# Fitting a nanobody to the core-binding domain of XerD

How does a binder cover a helical surface where leucines and aromatic rings lie beside charged side chains? Burying the oily groups is favorable, but a charge cut off from water needs a partner. Here the target is the core-binding domain of the tyrosine recombinase XerD from Chlamydia pneumoniae, and the binder is a 126-residue nanobody.

Target sequence: QFHTTILEQFSLFLSVDRGLCQQSIAAYRQDISSFLTISAISSPQDISQNSVYIFAEELYRRKEAETTLARRLIALKVFFLFLK

Starting nanobody: QVQLQESGGGLVQAGGSLRLSCAASGRTSSIDFMGWYRQAPGKEREFVATIFVTGFAWYADSVKGRFTISRDNAKNTVYLQMNSLKPEDTAVYYCAAFNLFRFGDVTSLAAIYDYWGQGTQVTVSS

The predicted pose of the binder on its target:
Amino acid sequence: QFHTTILEQFSLFLSVDRGLCQQSIAAYRQDISSFLTISAISSPQDISQNSVYIFAEELYRRKEAETTLARRLIALKVFFLFLK
Amino acid sequence: QVQLQESGGGLVQAGGSLRLSCAASGRTSSIDFMGWYRQAPGKEREFVATIFVTGFAWYADSVKGRFTISRDNAKNTVYLQMNSLKPEDTAVYYCAAFNLFRFGDVTSLAAIYDYWGQGTQVTVSS
Repeated sequence: QFHTTILEQFSLFLSVDRGLCQQSIAAYRQDISSFLTISAISSPQDISQNSVYIFAEELYRRKEAETTLARRLIALKVFFLFLK
Repeated sequence: QVQLQESGGGLVQAGGSLRLSCAASGRTSSIDFMGWYRQAPGKEREFVATIFVTGFAWYADSVKGRFTISRDNAKNTVYLQMNSLKPEDTAVYYCAAFNLFRFGDVTSLAAIYDYWGQGTQVTVSS
């Protein structure tokens, strides 16, 4: 439920504050969902520098392509802007 | 407010080796990724390698097995050891750095890196 709520709030931020189209919003939403899942985020307190390190390390372990890494890191920067 | 300075470029024969260095100065405590991109004449800038603050590295397929990126966090310096160089490796090599917590307008994949160096020329003769 936390994931659904925060992702809906993030999607609204992308639409209203950033003016992004639906396709872009869907891509960002999917990237952040991956972060929340991989780093086991269940509440706002779980979001930290350590949770980002867990995410980056898991992408490395999965042998994700650099282009996927780059997309997901961009999404994280936008998500952290939304949170602050 | 991070400055990146590359060094180590030059002219080398095919099959040879070079080691590039990139020293970061300024407010460097929050740099999460440092990496290398290259641009050959008439071509778009392409990814070479990047290294995370914990030492995990990613490489372009074209350099895998020949290039090694490493990082000295105490000196805020990244190195690119380039072995078995080929004429197609000829390019200007750029150092780049990325801070996950630096807030800004990031609108494209090319803009992921917050800081870029001036570049260093690598020329591989046949």

Every structure is predicted, and every effect comes from a computed assessment of the interface, not a measurement. Each trial is compared with the template, the best design so far, which changes only when a variant outranks it. Mutated residues always belong to the binder. Numbering is sequential along each chain and follows no antibody scheme.

## The CDR2 and CDR3 contact patches

Trial 1 combines Trp58→Phe in CDR2 with Phe103→Gly in CDR3. Trp58 lies against target Tyr60 and Leu69 and hydrogen-bonds to the Glu64 backbone; Phe103 covers target Phe80, Leu81 and Lys84. Is predicted binding enhanced?

No, it is greatly diminished. The variant has no reliable placement on the target, and this trial alone cannot divide the blame.

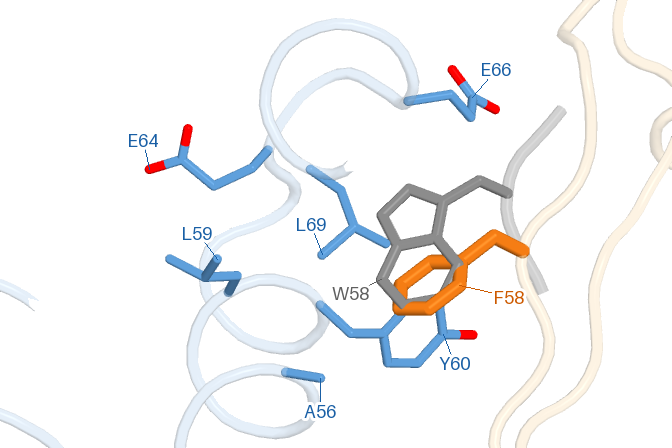
Trp58→Phe near target Tyr60, Glu64 and Leu69, with the old side chain gray, the new one orange and target residues blue. Dashes in these pictures mark polar contacts in a single prediction; the text goes by what most predictions agree on, which may be fewer bonds.

Trial 2 makes Asp32→Ile in CDR1 and Leu100→Tyr in CDR3. Asp32 grazes target Gln49 and Tyr53, while Leu100 rests on target Val52 and Leu73. Judge the variant: does predicted binding drop?

Yes, steeply, and the modelled complex becomes uncertain. Tyrosine may fit poorly in leucine's place, but losing the aspartate could also matter.

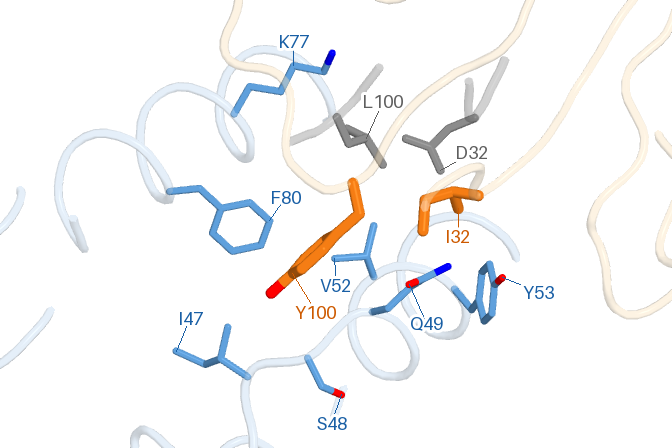
Leu100→Tyr and Asp32→Ile near target Gln49, Val52, Tyr53 and Phe80.

Trial 3 pairs Thr50→Trp with Trp58→Phe in CDR2. Thr50 just reaches target Leu69, which Trp58 contacts along with Tyr60 and Glu64. Does predicted binding get worse or better?

Worse, most likely. No dependable arrangement emerges, but a tryptophan at position 50 apparently cannot stand in for the one at 58.

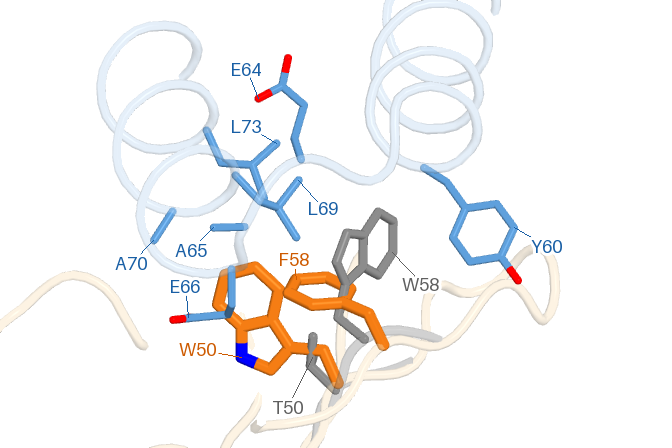
Trp58→Phe and Thr50→Trp, overlaid on the template's pose, near target Tyr60, Glu66 and Leu69.

Trial 4 brings Thr54→Lys in CDR2 and Phe98→Tyr in CDR3. Thr54 touches target Tyr53; Phe98 touches target Leu73 and Lys77. How would you rate the pair?

Neutral for predicted binding, most likely. Lys54 trades target Tyr53 for a salt bridge with Glu57, and Tyr98 keeps its neighbors while hydrogen-bonding to the target's Leu73 backbone. These polar bonds may only repay the cost of shedding water.

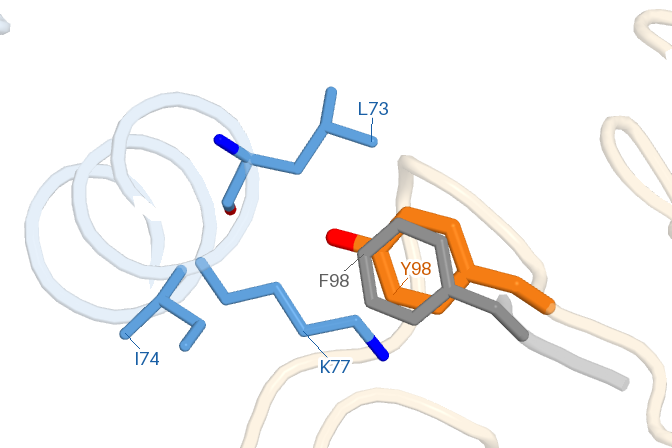
Phe98→Tyr beside target Leu73, Ile74 and Lys77.

Say trial 5 introduces Phe103→Gly alone, removing the ring that covers target Phe80, Leu81 and Lys84. Gain, loss, or no real change in binding?

A predicted gain, and this becomes the template. The backbones of binder Gly103 and Gly104 hydrogen-bond to target Lys77, and that of binder Arg102 to target Lys84. Glycine probably lets the loop settle closer. The result also points to Trp58→Phe as the likely trouble in trial 1.

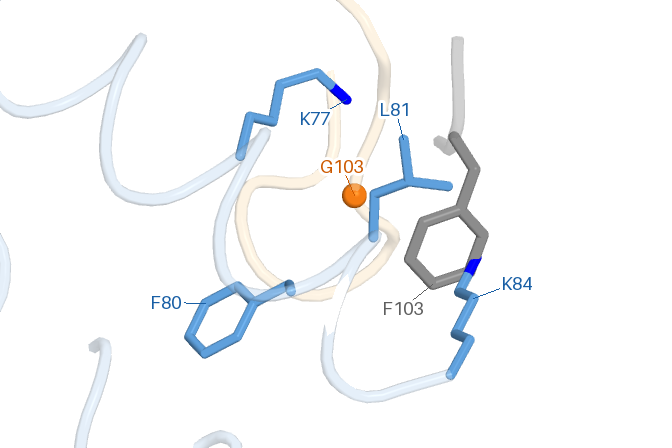
Phe103→Gly beside target Lys77, Phe80, Leu81 and Lys84.

Trial 6 makes only Trp58→Tyr, where the tryptophan now lies against target Leu59, Tyr60 and Leu69. Does this enhance predicted binding?

No, it is sharply diminished, with no trustworthy docking arrangement. Being aromatic is apparently not enough: this patch seems to need the broad double ring of tryptophan's indole.

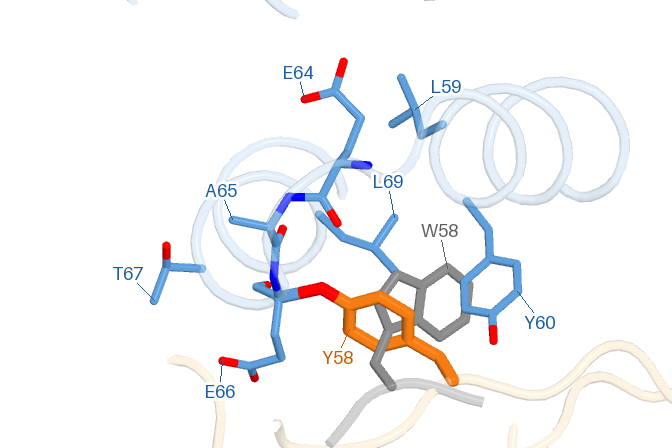
Trp58→Tyr among target Leu59, Tyr60, Glu64 and Leu69.

Trial 7 changes CDR3 with Arg102→Gly and Ile112→Leu. Arg102 bonds through its backbone to target Lys84, and Ile112 meets target Leu73, Ile74 and Lys77. Does predicted binding drop?

No, it climbs, and both mutations join the template. Gly102 has no lasting contact. Leu112 sits against target Ala70, Leu73 and Ile74, and its backbone bonds to Lys77, while binder Asn99 and Gly104 lose their bonds to that lysine. Leucine's different branching or a freer loop could be responsible.

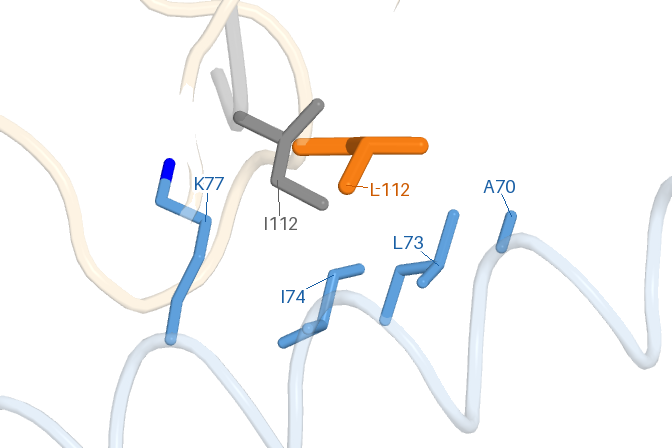
Ile112→Leu against target Ala70, Leu73, Ile74 and Lys77.

## Along the target helix from Gln49 to Tyr60

Trial 8 makes Phe52→Thr in CDR2, replacing a ring that spans target Val52, Tyr53 and Ala56. Can you tell whether predicted binding gets worse or better?

Worse, most likely. Thr52 only brushes target Ala56. New hydrogen bonds elsewhere, to target Tyr53 and Glu57, apparently fail to make up for a side chain too short to pack against the helix.

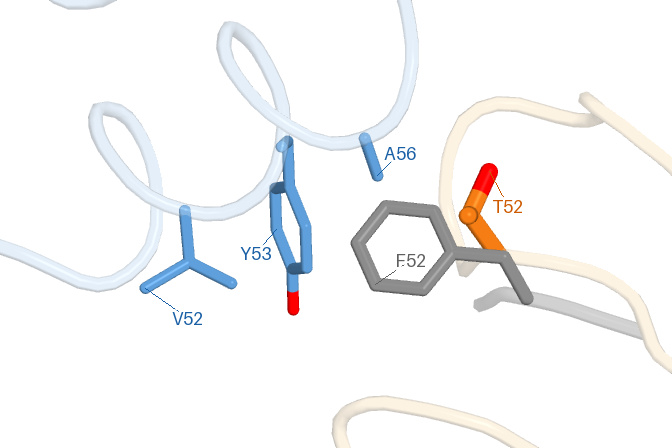
Phe52→Thr facing target Val52, Tyr53 and Ala56.

Trial 9 combines Val53→Met in CDR2 with Ser108→Tyr in CDR3. Val53 leans on target Tyr53, and Ser108 has no regular partner. How does this modification rate?

Very harmful to predicted binding, most likely. Met53 keeps the same contact, while Tyr108 skims target Tyr28 and Ile74. Binder Trp58 and Leu112 lose their hydrogen bonds, suggesting that added bulk at one site or both shifts the interface.

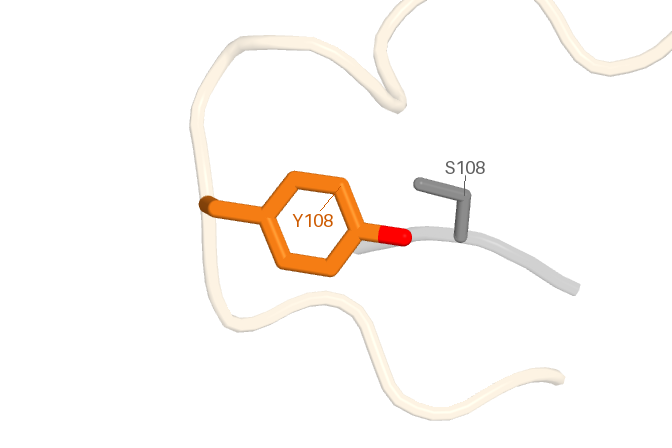
Ser108→Tyr, with the old binder overlaid on the new pose and no target residue near enough to draw.

Suppose trial 10 introduces Phe52→Glu and, in CDR3, Phe101→Tyr. Phe52 spans target Val52, Tyr53 and Ala56; Phe101 meets target Ser48, Gln49, Val52 and Phe80. Gain, loss, or no real change?

No real change in predicted binding, so the template stays. Glu52 still reaches target Tyr53, unlike threonine, and Tyr101 hydrogen-bonds to the target's Ile47 backbone. Both may be tolerated, or their effects may cancel.

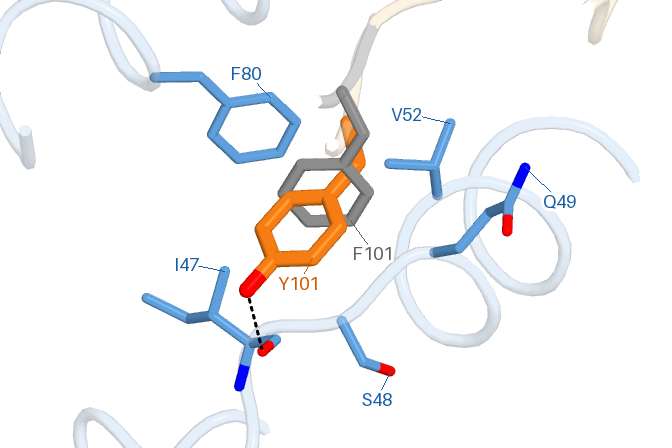
Phe101→Tyr among target Ile47, Ser48, Gln49, Val52 and Phe80.

Trial 11 pairs Phe56→Pro in CDR2 with Phe98→Leu in CDR3. Phe56 rests on target Glu57 and Tyr60, and Phe98 on target Leu73. Is predicted binding enhanced?

Yes, enhanced, and both are carried forward. Pro56 keeps the same partners, Leu98 meets target Lys77, and binder Thr54 gains a hydrogen bond to target Glu57. Proline may steady CDR2, though the two contributions cannot be separated.

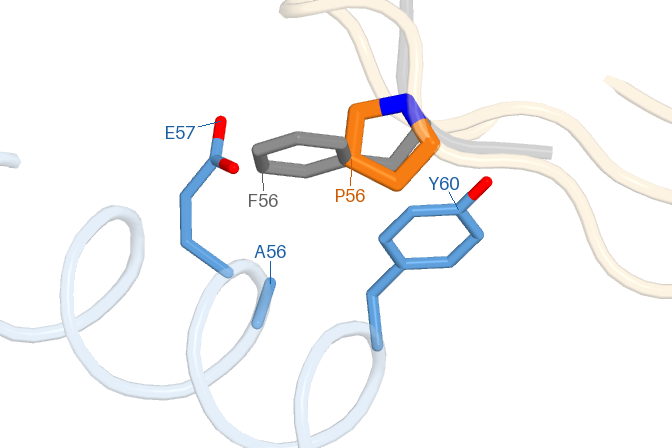
Phe56→Pro beside target Ala56, Glu57 and Tyr60.

## Around target Leu69 and Lys77

Trial 12 makes Trp58→Phe and, in CDR3, Gly104→Thr. Trp58 now contacts target Leu59, Tyr60, Glu66 and Leu69 and bonds to the Glu64 backbone. Gly104 shares a backbone hydrogen bond with target Lys77. Judge this pair: does predicted binding drop?

Yes, it drops. Phe58 retains only target Tyr60 and Leu69, and Thr104 scarcely reaches target Lys77. The smaller ring and either lost hydrogen bond are plausible causes.

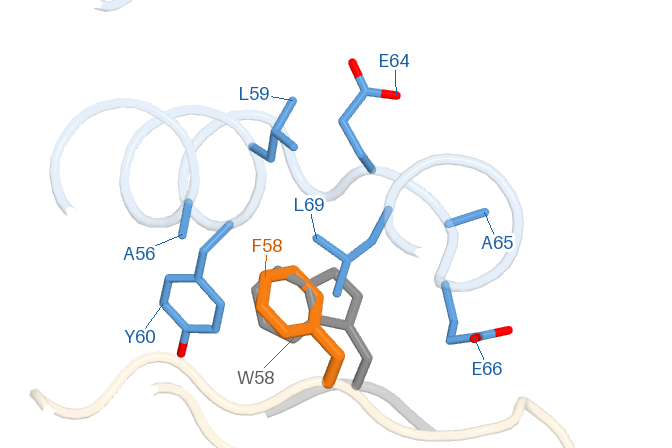
Trp58→Phe near target Leu59, Tyr60, Glu64, Glu66 and Leu69.

Trial 13 puts Trp58→Tyr and Gly104→Ser at those same contacts. Is binding expected to get worse or better?

Worse, most likely. Tyr58 hydrogen-bonds to the backbone at target Ala56 and Tyr60 but gives up Leu59, Glu64 and Glu66, while Ser104 loses the bond to target Lys77. The new polar contacts seem unable to replace what tryptophan and glycine supply together.

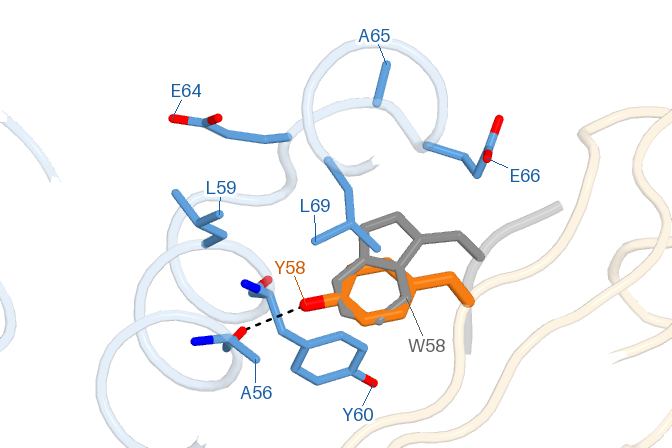
Trp58→Tyr near target Ala56, Tyr60, Glu64 and Leu69.

Trial 14 combines Thr50→Val with Asp105→Ser in CDR3. Thr50 grazes target Leu69, and Asp105 forms a salt bridge with target Arg18. How would you rate the change?

Harmful to predicted binding, most likely. Val50 is as marginal a contact as threonine, while Ser105 merely brushes target Arg18 and Leu81. The missing charge pair is the likelier cause, although it is not tested alone.

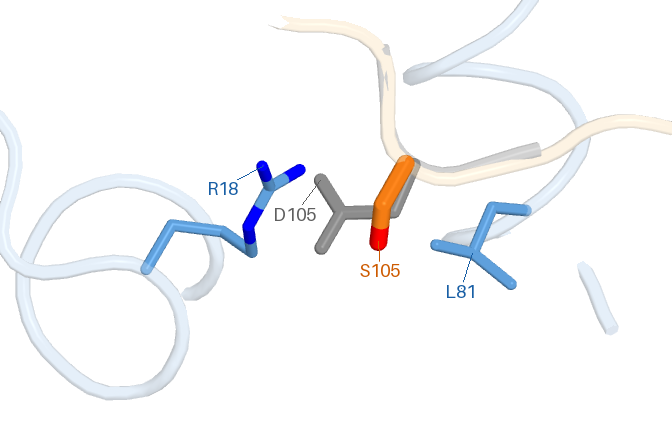
Asp105→Ser beside target Arg18 and Leu81.

Say trial 15 builds Leu100→Trp and Gly104→Asp into CDR3. Leu100 nestles among target Leu73, Leu76 and Lys77, and Gly104 bonds to that lysine's backbone. Gain, loss, or no real change in binding?

A large predicted loss. Trp100 extends its reach to target Val52 and Phe80, but Asp104 gives up the backbone bond and hardly meets target Lys84. Either the bulky ring or the loss of glycine may distort the loop; touching more of the target need not mean fitting it better.

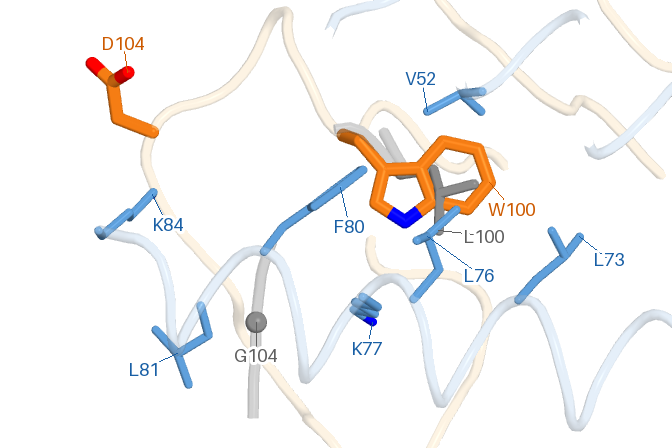
Leu100→Trp and Gly104→Asp near target Leu73, Leu76, Lys77, Phe80 and Lys84.

## Across the two target helices

Trial 16 makes Pro56→Arg, where proline lies against target Glu57 and Tyr60. Is predicted binding enhanced?

No, it is essentially unaltered, and proline stays. Arg56 keeps both contacts and adds a salt bridge with target Glu57, while binder Leu109 loses target Ile74. As in trial 4, pairing with this glutamate brings no net benefit, perhaps because water already satisfies it.

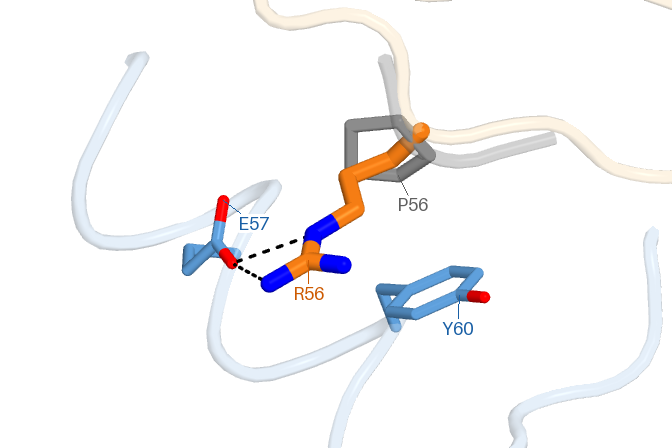
Pro56→Arg beside target Glu57 and Tyr60.

Trial 17 pairs Phe33→Ala in CDR1 with Trp58→Asn. Phe33 covers target Leu69 and Leu73, and Trp58 spans its patch from target Leu59 to Leu69. Does predicted binding fall?

Yes, it falls. Ala33 makes no stable contact, and Asn58 keeps only target Leu69. Removing both aromatic side chains probably leaves hydrophobic surface uncovered.

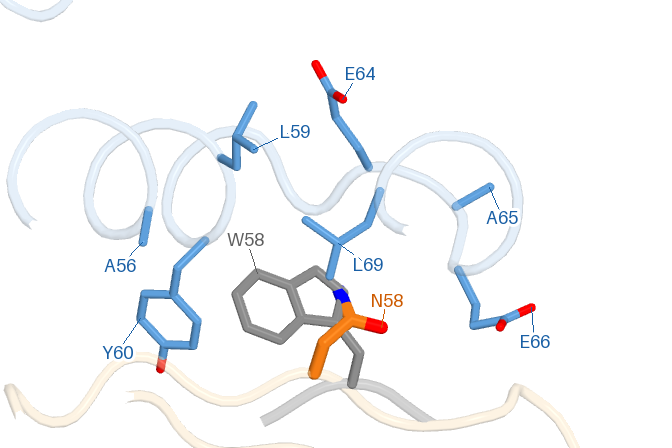
Trp58→Asn among target Leu59, Tyr60, Glu66 and Leu69.

Trial 18 makes Val53→Gly and Leu100→Met. Val53 touches target Tyr53, and Leu100 touches target Leu73, Leu76 and Lys77. Can you tell whether predicted binding worsens or improves?

It improves, most likely, and this becomes the template. Gly53 has no persistent contact, but binder Pro56 now meets target Tyr53. Met100 keeps leucine's partners and adds target Phe80. Flexible methionine may fill the space without the strain of a rigid ring, though glycine could also help CDR2 settle.

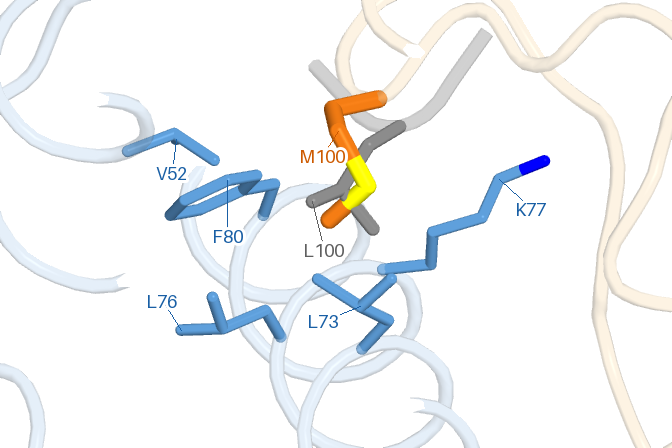
Leu100→Met among target Leu73, Leu76, Lys77 and Phe80.

Trial 19 combines Phe52→Glu with Trp58→Leu. Phe52 now lies on target Gln49, Val52 and Tyr53, while Trp58 holds its usual patch plus target Ala56. How does this pair rate?

Very harmful to predicted binding, most likely. Glu52 sits near the like charge of target Glu57, and Leu58 keeps only target Tyr60 and Glu66. Repulsion may contribute, but glutamate's presence in the neutral trial 10 casts more suspicion on the lost tryptophan.

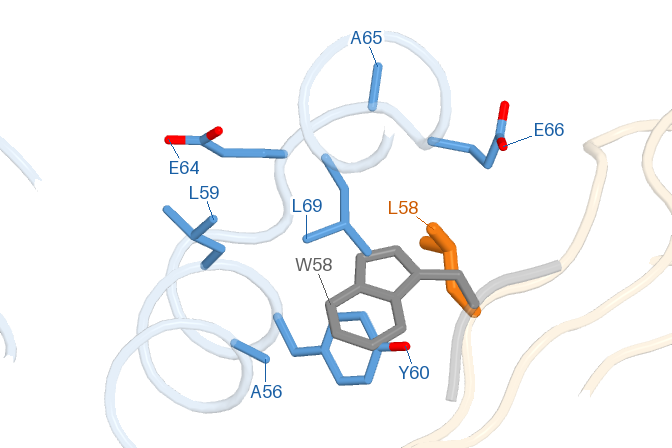
Trp58→Leu near target Tyr60, Glu64, Glu66 and Leu69.

## The whole interface

The best design is the template from trial 18, carrying Val53→Gly, Phe56→Pro, Phe98→Leu, Leu100→Met, Arg102→Gly, Phe103→Gly and Ile112→Leu. It ranks far above the start in predicted binding, and its interface is modelled with confidence.

Final nanobody: QVQLQESGGGLVQAGGSLRLSCAASGRTSSIDFMGWYRQAPGKEREFVATIFGTGPAWYADSVKGRFTISRDNAKNTVYLQMNSLKPEDTAVYYCAALNMFGGGDVTSLAALYDYWGQGTQVTVSS

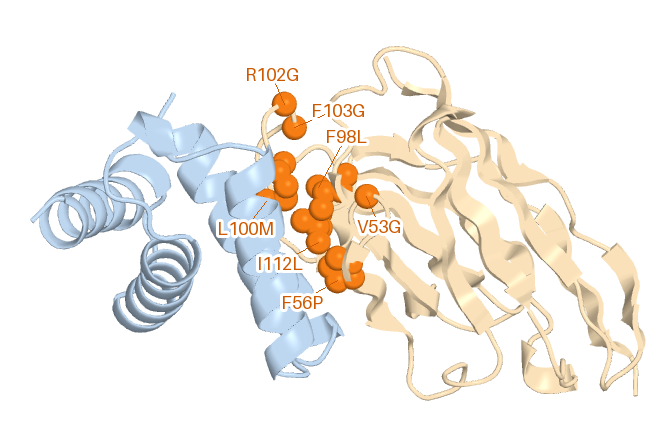
The final complex, with the target pale blue, the binder pale orange and side chains that differ from the start as orange spheres.

What does this target want? The predictions most consistently favor tryptophan at binder position 58, covering target Tyr60 and Leu69 and bonding to the Glu64 backbone. Every variant that replaces it ranks lower. Binder Phe33, Phe52 and Phe101 supply further aromatic packing, and shortening Phe52 to threonine is unfavorable.

In CDR3, the predictions favor glycine at 103 and, on the evidence of paired mutations, nonaromatic hydrophobic side chains at 98, 100 and 112 along the target helix from Ala70 to Phe80. Binder Asp105 pairs with target Arg18 and appears worth keeping. Binder Asp114 pairs with target Lys77 but is untested.

Large rings at binder position 100, side chains at 104, and combined bulk at 53 and 108 appear only in lower-ranked double mutants, so they are best avoided, though none is isolated. Extra salt bridges to target Glu57 bring no predicted gain. Overall, the predictions favor close hydrophobic fit and a CDR3 supple enough to bring its backbone to the target.